Scientist: The target is an ArsR family transcriptional regulator from Flavobacterium, possibly a single domain of it: MLTESRVDILKIIHKNSKITIRELSENIGLSLSAIDKNLLFLKDLGILKRMKGANGGYWVIHFKLP

The binder is a nanobody, and it starts as: QVQLVESGGGLVQAGGSLRLSCGASGTAVSIFLAGWYRQASGKQRELVASITLFDETNYADSVKGRFTISRDNAKNTVYLQMNSLKPEDTAVYYCKALVVRGRTLVDYWGQGTQVTVSS

Where do they meet?

Colleague: Along the target's helices and the loops at both ends of its chain. Numbering runs sequentially along each chain, not by an antibody scheme. In the binder's CDR1, Ser30 hydrogen-bonds to the backbone of target Leu2, Phe32 lies against target Ile47 and Phe63, and Leu33 covers the target's tail from Phe63 to Leu65. In CDR2, Thr52, Leu53 and Phe54 meet a largely hydrophobic surface including target Val7, Leu10 and Phe63, while Glu56 hydrogen-bonds to target His14. CDR3 reaches target Met1 and Leu45, and its Arg103 forms a salt bridge with target Asp44.

Structures and outcomes alike are computed: a prediction, not an assay, decides each verdict.

Scientist: What does Glu56Leu + Val100Leu + Leu105Asp do to the binder?

Colleague: It is predicted to impair binding severely, and no reliable pose emerges. Leucine cannot keep Glu56's hydrogen bond to target His14, and aspartate puts a charge where Leu105 meets target Leu45 and Ile47. Either could be costly, as could extra bulk at binder position 100. The start remains the reference, the best design so far, on which each variant is built.

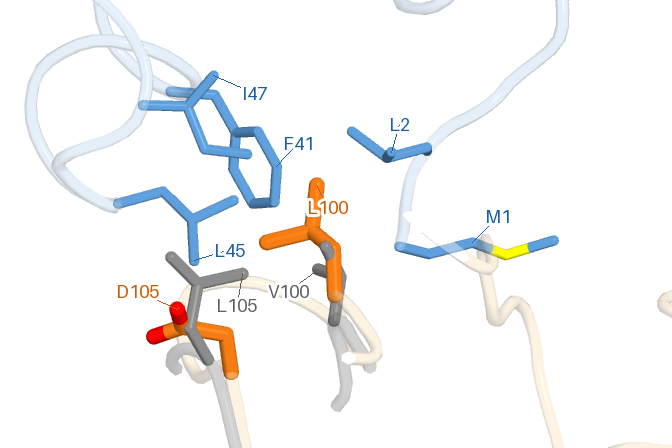
Val100Leu + Leu105Asp laid onto the earlier pose near target Leu2, Leu45 and Ile47, with old side chains gray, new ones orange and target residues blue. Dashes in these pictures mark polar contacts in a single prediction; only those that persist from model to model count as bonds in the text.

Scientist: And Ile31Leu + Phe32Tyr + Leu33Asp?

Colleague: Predicted binding is improved, and this becomes the reference. Tyr32 keeps the contact with target Ile47 and gains a hydrogen bond to the backbone of target His62. Asp33 still rests on target Phe63 and Leu65, and now bonds to the backbone of Lys64 between them. Leu31 only grazes target Leu2. Pairing with the tail's exposed backbone plausibly helps, though no mutation is isolated.

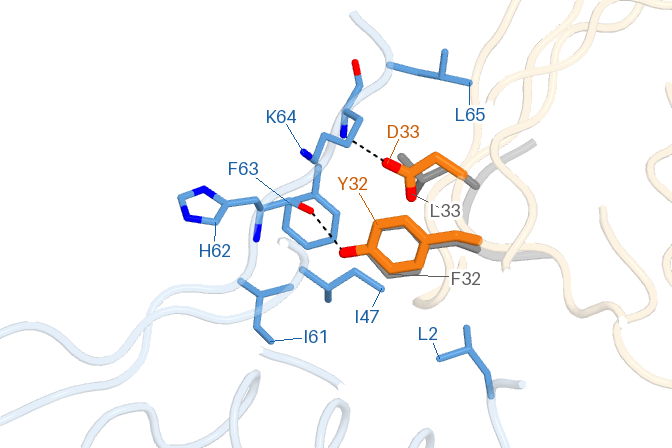
Phe32Tyr + Leu33Asp with target Ile47 and His62 through Leu65.

Scientist: How about Leu31Ile + Gly35Asp + Thr52Glu?

Colleague: A large predicted loss, with no dependable placement. Thr52 sits against target Phe63 and Gly35 just reaches target Leu65, so two larger, charged side chains would face hydrophobic partners. That seems a likelier cause than restoring the binder's Ile31.

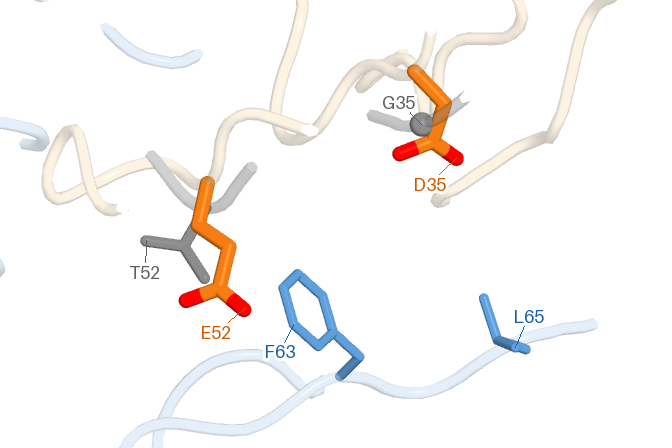
Thr52Glu + Gly35Asp with target Phe63 and Leu65.

Scientist: What happens with Asp33Glu + Phe54Tyr?

Colleague: The pair is computed to be highly unfavorable, leaving the pose uncertain. Phe54 nestles among target Leu10, Lys11, His14, Ile61 and Phe63, where an added hydroxyl may lack room or a partner. The longer glutamate might also disturb the bond to the backbone of target Lys64.

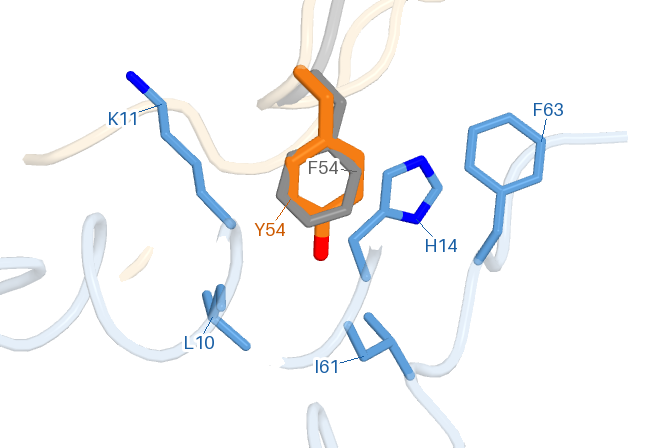
Phe54Tyr with target Leu10, Lys11, His14, Ile61 and Phe63.

Scientist: And Asp33Asn + Leu98Ala + Leu105Ala?

Colleague: Predicted binding is sharply reduced, and the binder shifts. Asn33 retains the backbone bond, but the leucines' packing against target Lys64 and Leu65 disappears: Ala98 meets target Pro66 instead, and Ala105 has no steady partner. Ser30 trades target Leu2 for Glu4, and Tyr32 leaves target Ile47. The leucines may help hold the tail in register.

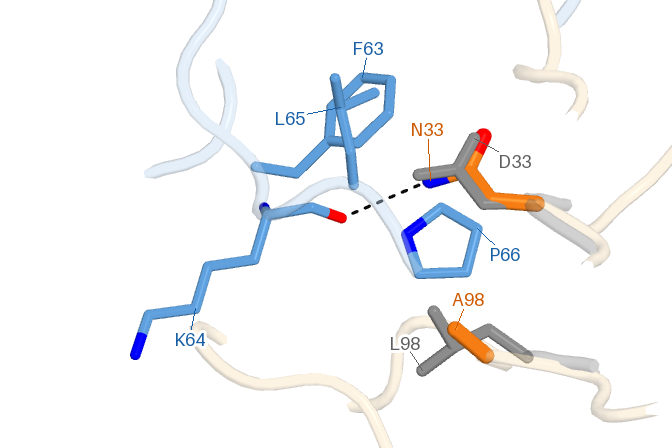
Asp33Asn + Leu98Ala with target Phe63 through Pro66, the old binder laid onto the new pose.

Scientist: What about Val29Leu + Tyr32Lys + Glu56Lys?

Colleague: It is predicted to be very damaging, and the complex has no trustworthy arrangement. Val29 has no steady contact to lose, but the lysines replace a ring bonded to the backbone of target His62 and an acid bonded to target His14. Flexible, positive side chains probably fill neither role.

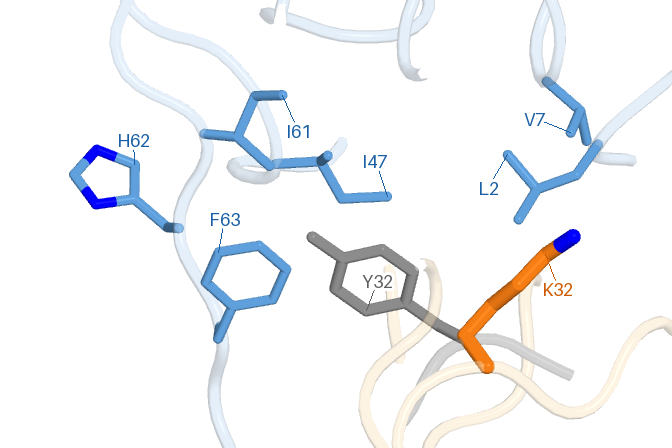
Tyr32Lys laid onto the earlier pose, with target Ile47, His62 and Phe63.

Scientist: How does Tyr32Ser + Gly102Pro fare?

Colleague: It is predicted to impair binding greatly. Ser32 touches target Phe63 but loses tyrosine's hold on target Ile47 and His62. Gly102's backbone hydrogen bond with target Met1 also goes, and the rigid proline, which lacks an amide hydrogen, makes only glancing contacts. Both losses could contribute.

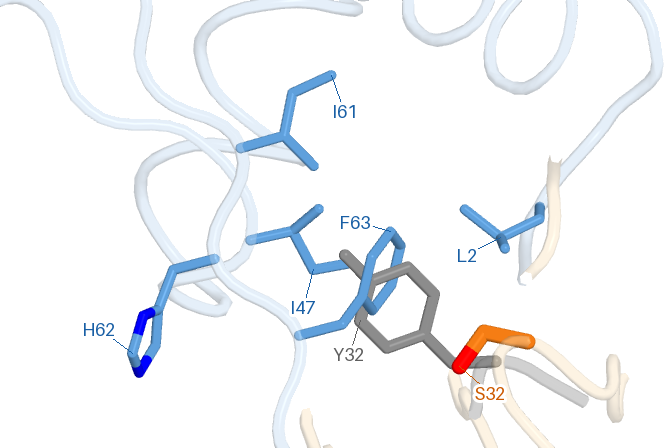
Tyr32Ser with target Ile47, His62 and Phe63.

Scientist: And Phe54Leu + Asn58Leu?

Colleague: A predicted gain, so both mutations join the reference. Leu54 keeps the contacts with target Leu10, Lys11, His14 and Phe63, giving up Ile61. Leu58, like the asparagine, only brushes target Pro66, and Gly102's bond to target Met1 is lost. Leucine may fit the patch more comfortably than a ring, but the contacts don't explain the gain.

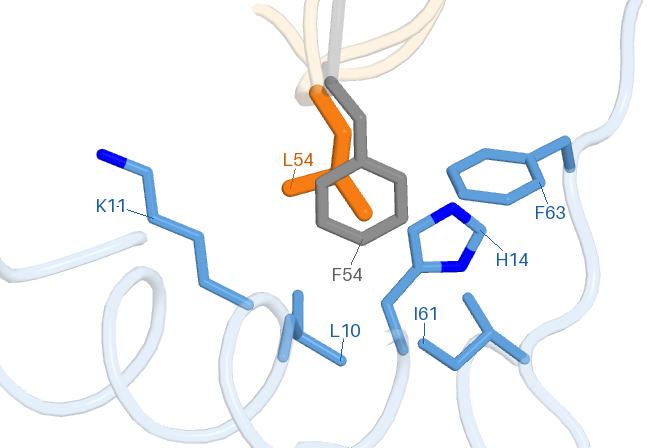
Phe54Leu with target Leu10, Lys11, His14, Ile61 and Phe63.

Scientist: What does Asp33Val do alone?

Colleague: It is computed to be strongly unfavorable. Valine still meets target Leu65 but loses target Phe63 and the bond to the backbone of target Lys64. Leu105 also leaves that lysine. This suggests that binder position 33 needs a hydrogen-bonding group despite its hydrophobic neighbors.

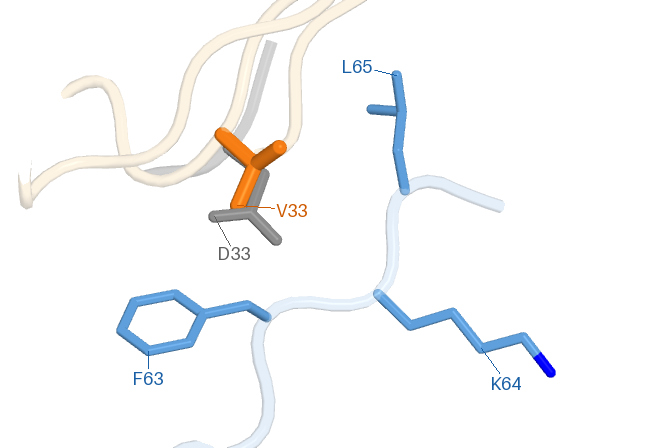
Asp33Val with target Phe63, Lys64 and Leu65.

Scientist: And Leu31Phe + Tyr32Ser + Glu56Gly?

Colleague: Predicted binding is greatly reduced. In this reference, Tyr32 touches target Leu2, Ile47, Phe63 and Lys64 besides making its backbone bond, whereas serine merely skims the first two. Gly56 loses target His14, and Phe31 stays marginal. New packing by the binder's Leu53 and Leu105 apparently cannot compensate.

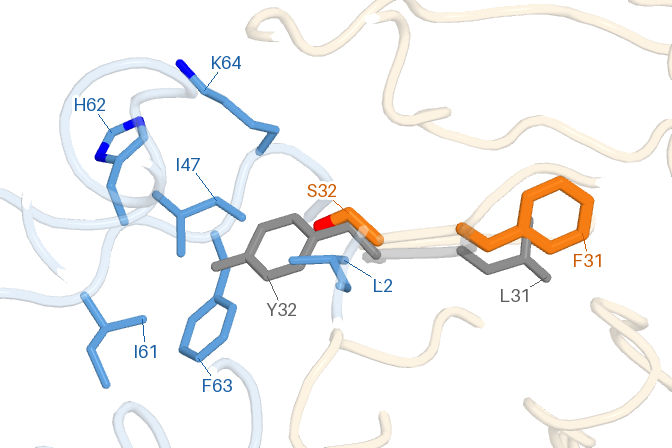
Tyr32Ser + Leu31Phe with target Leu2, Ile47 and His62 through Lys64.

Scientist: What about Leu54Asp + Thr104Gly + Leu105Tyr?

Colleague: That is a steep predicted loss, without a credible pose. Burying aspartate beside target Leu10 and Phe63 would mean stripping water from a charge, a likely penalty. Gly104 may also loosen CDR3, and Tyr105 may not fit where leucine meets target Lys64.

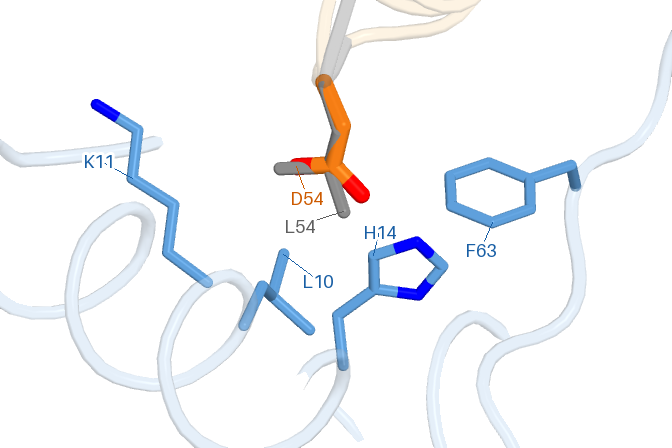
Leu54Asp laid onto the earlier pose, with target Leu10, Lys11, His14 and Phe63.

Scientist: How about Tyr32Ile + Leu53Ile?

Colleague: The variant is predicted to be severely damaging, and its placement is unresolved. Isoleucine offers neither Tyr32's broad ring nor its hydroxyl for the backbone of target His62. Branching closer to the main chain might also disrupt Leu53's contact with target Leu2.

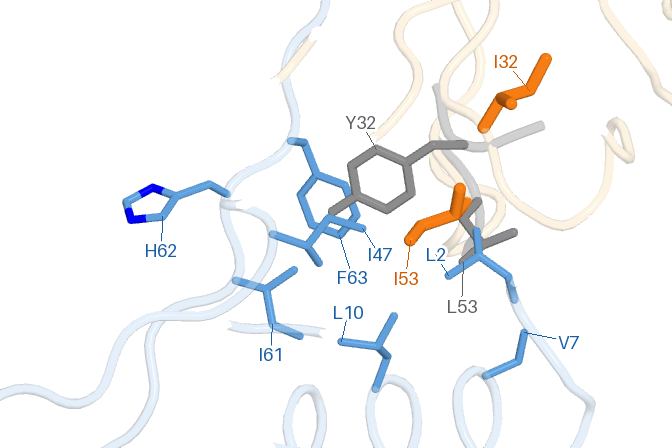
Tyr32Ile + Leu53Ile laid onto the earlier pose, with target Leu2, Val7, Ile47 and His62.

Scientist: And Ser30Pro + Leu31Arg + Arg103Leu?

Colleague: These are predicted to impair binding heavily, with no convincing complex. Proline removes the serine that bonds to the backbone of target Leu2, Arg31 brings charge near that leucine, and Leu103 cannot form the salt bridge with target Asp44. Their shares can't be separated.

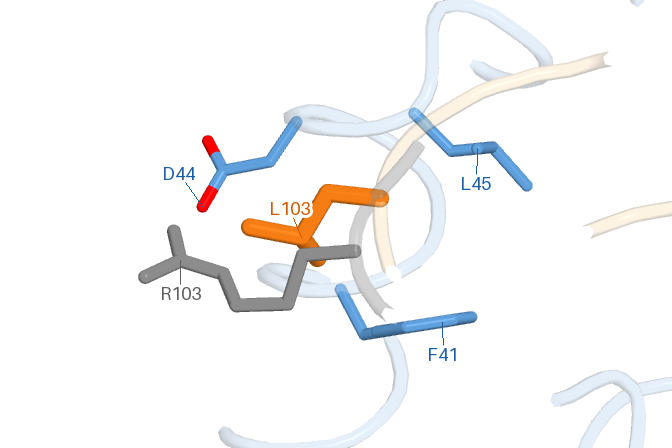
Arg103Leu with target Phe41, Asp44 and Leu45.

Scientist: What does Asp33Asn do by itself?

Colleague: Predicted binding is reduced. The neutral amide keeps the bond to the backbone of target Lys64 but loses packing on target Phe63 and Leu65, which also lose the binder's Tyr32 and Leu98, respectively. The binder's Tyr37 and Lys96 pick up target Pro66. Keeping the hydrogen bond may be why asparagine costs less than valine.

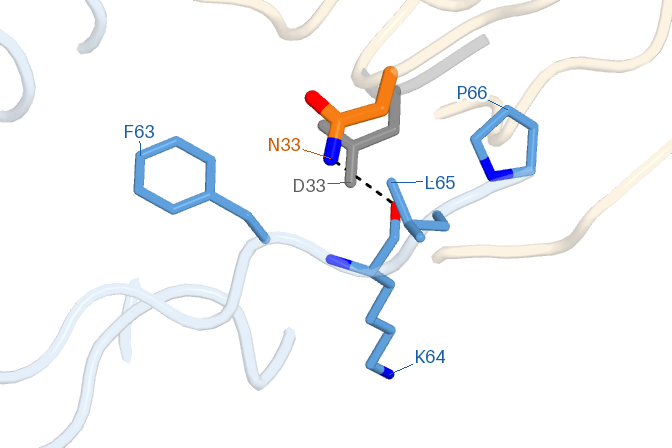
Asp33Asn with target Phe63 through Pro66.

Scientist: And Tyr32Trp + Asp33Gln + Arg103Ile?

Colleague: The combination is computed to be very unfavorable. Trp32 packs broadly and keeps the bond to target His62, while Gln33 adds one to the backbone of target Leu65. Ile103, however, rests on target Phe41 with no salt bridge to Asp44. That loss may matter, and richer contacts elsewhere don't guarantee a better fit.

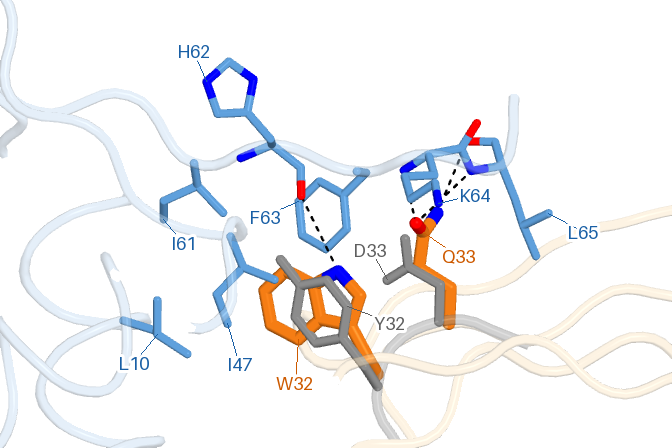
Tyr32Trp + Asp33Gln with target Leu10, Ile47 and Ile61 through Leu65.

Scientist: What about Asp33Gln alone?

Colleague: A predicted loss, though a milder one. Glutamine preserves aspartate's contacts and adds the bond to target Leu65, so the contacts don't explain it. With both amides falling short, aspartate's charge may matter, perhaps because target Lys64 is nearby.

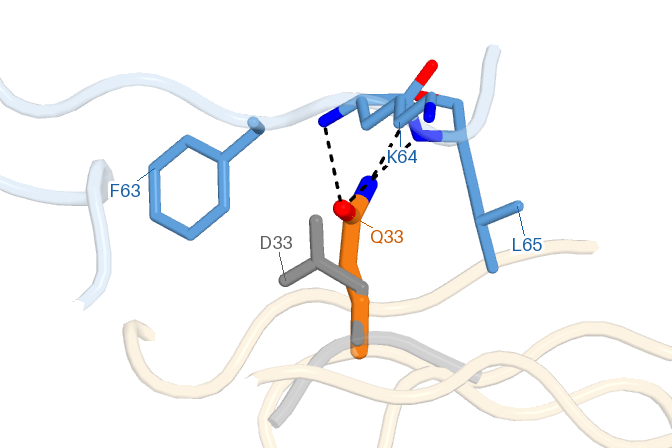
Asp33Gln with target Phe63, Lys64 and Leu65.

Scientist: How does Thr52Leu + Leu54His fare?

Colleague: It is predicted to be highly damaging, and no pose is reliable. Leucine may crowd target Phe63 where the smaller Thr52 fits, while histidine brings a polar ring to Leu54's patch around target Leu10.

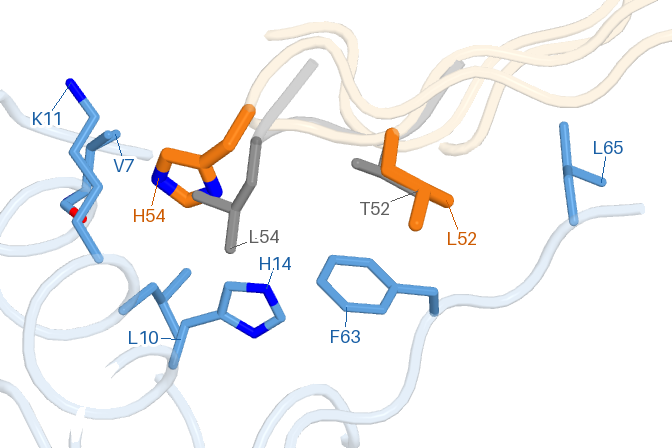
Leu54His + Thr52Leu laid onto the earlier pose, with target Leu10, Lys11, His14 and Phe63.

Scientist: And Val106Asn?

Colleague: It is predicted to be advantageous and becomes the reference. Neither side chain has a steady contact with the target, so contacts offer no direct explanation. An effect on the shape of CDR3 is possible.

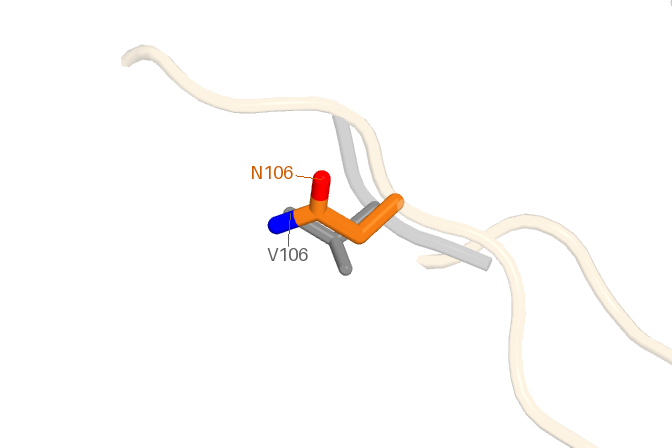
Val106Asn, with no target residue close enough to be drawn.

Scientist: Which design is best overall?

Colleague: That one, with predicted binding greatly improved over the start and a confidently modelled interface. It carries Ile31Leu + Phe32Tyr + Leu33Asp + Phe54Leu + Asn58Leu + Val106Asn: QVQLVESGGGLVQAGGSLRLSCGASGTAVSLYDAGWYRQASGKQRELVASITLLDETLYADSVKGRFTISRDNAKNTVYLQMNSLKPEDTAVYYCKALVVRGRTLNDYWGQGTQVTVSS

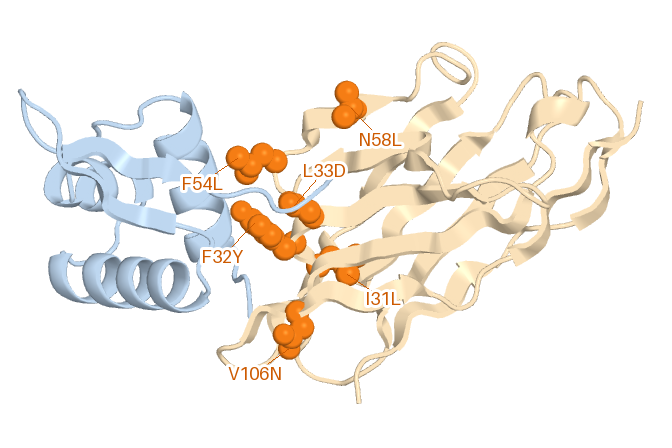
The whole final complex, with the target pale blue, the binder pale orange and side chains that differ from the start as orange spheres.

Scientist: So what does this target want from a binder?

Colleague: The predictions favor hydrogen bonds to the backbone of its tail, surrounded by hydrophobic packing. The clearest case is the binder's Asp33, which outperforms asparagine, glutamine and especially valine. Beside it, Tyr32 supplies both a ring for target Ile47 and a hydroxyl for the backbone of target His62.

They also favor a small Thr52 against target Phe63, a nonpolar Leu54 beside target Leu10, and the binder's Leu98 and Leu105 along the tail. Around these sit polar anchors: Ser30 to target Leu2, Glu56 to target His14, and Arg103 to target Asp44. These preferences, like that for Tyr32, come from combined mutations and are less certain.

By the predictions, a binder should avoid acids facing the hydrophobic patches, small or nonaromatic residues at its position 32, and trading polar anchors for hydrophobic bulk.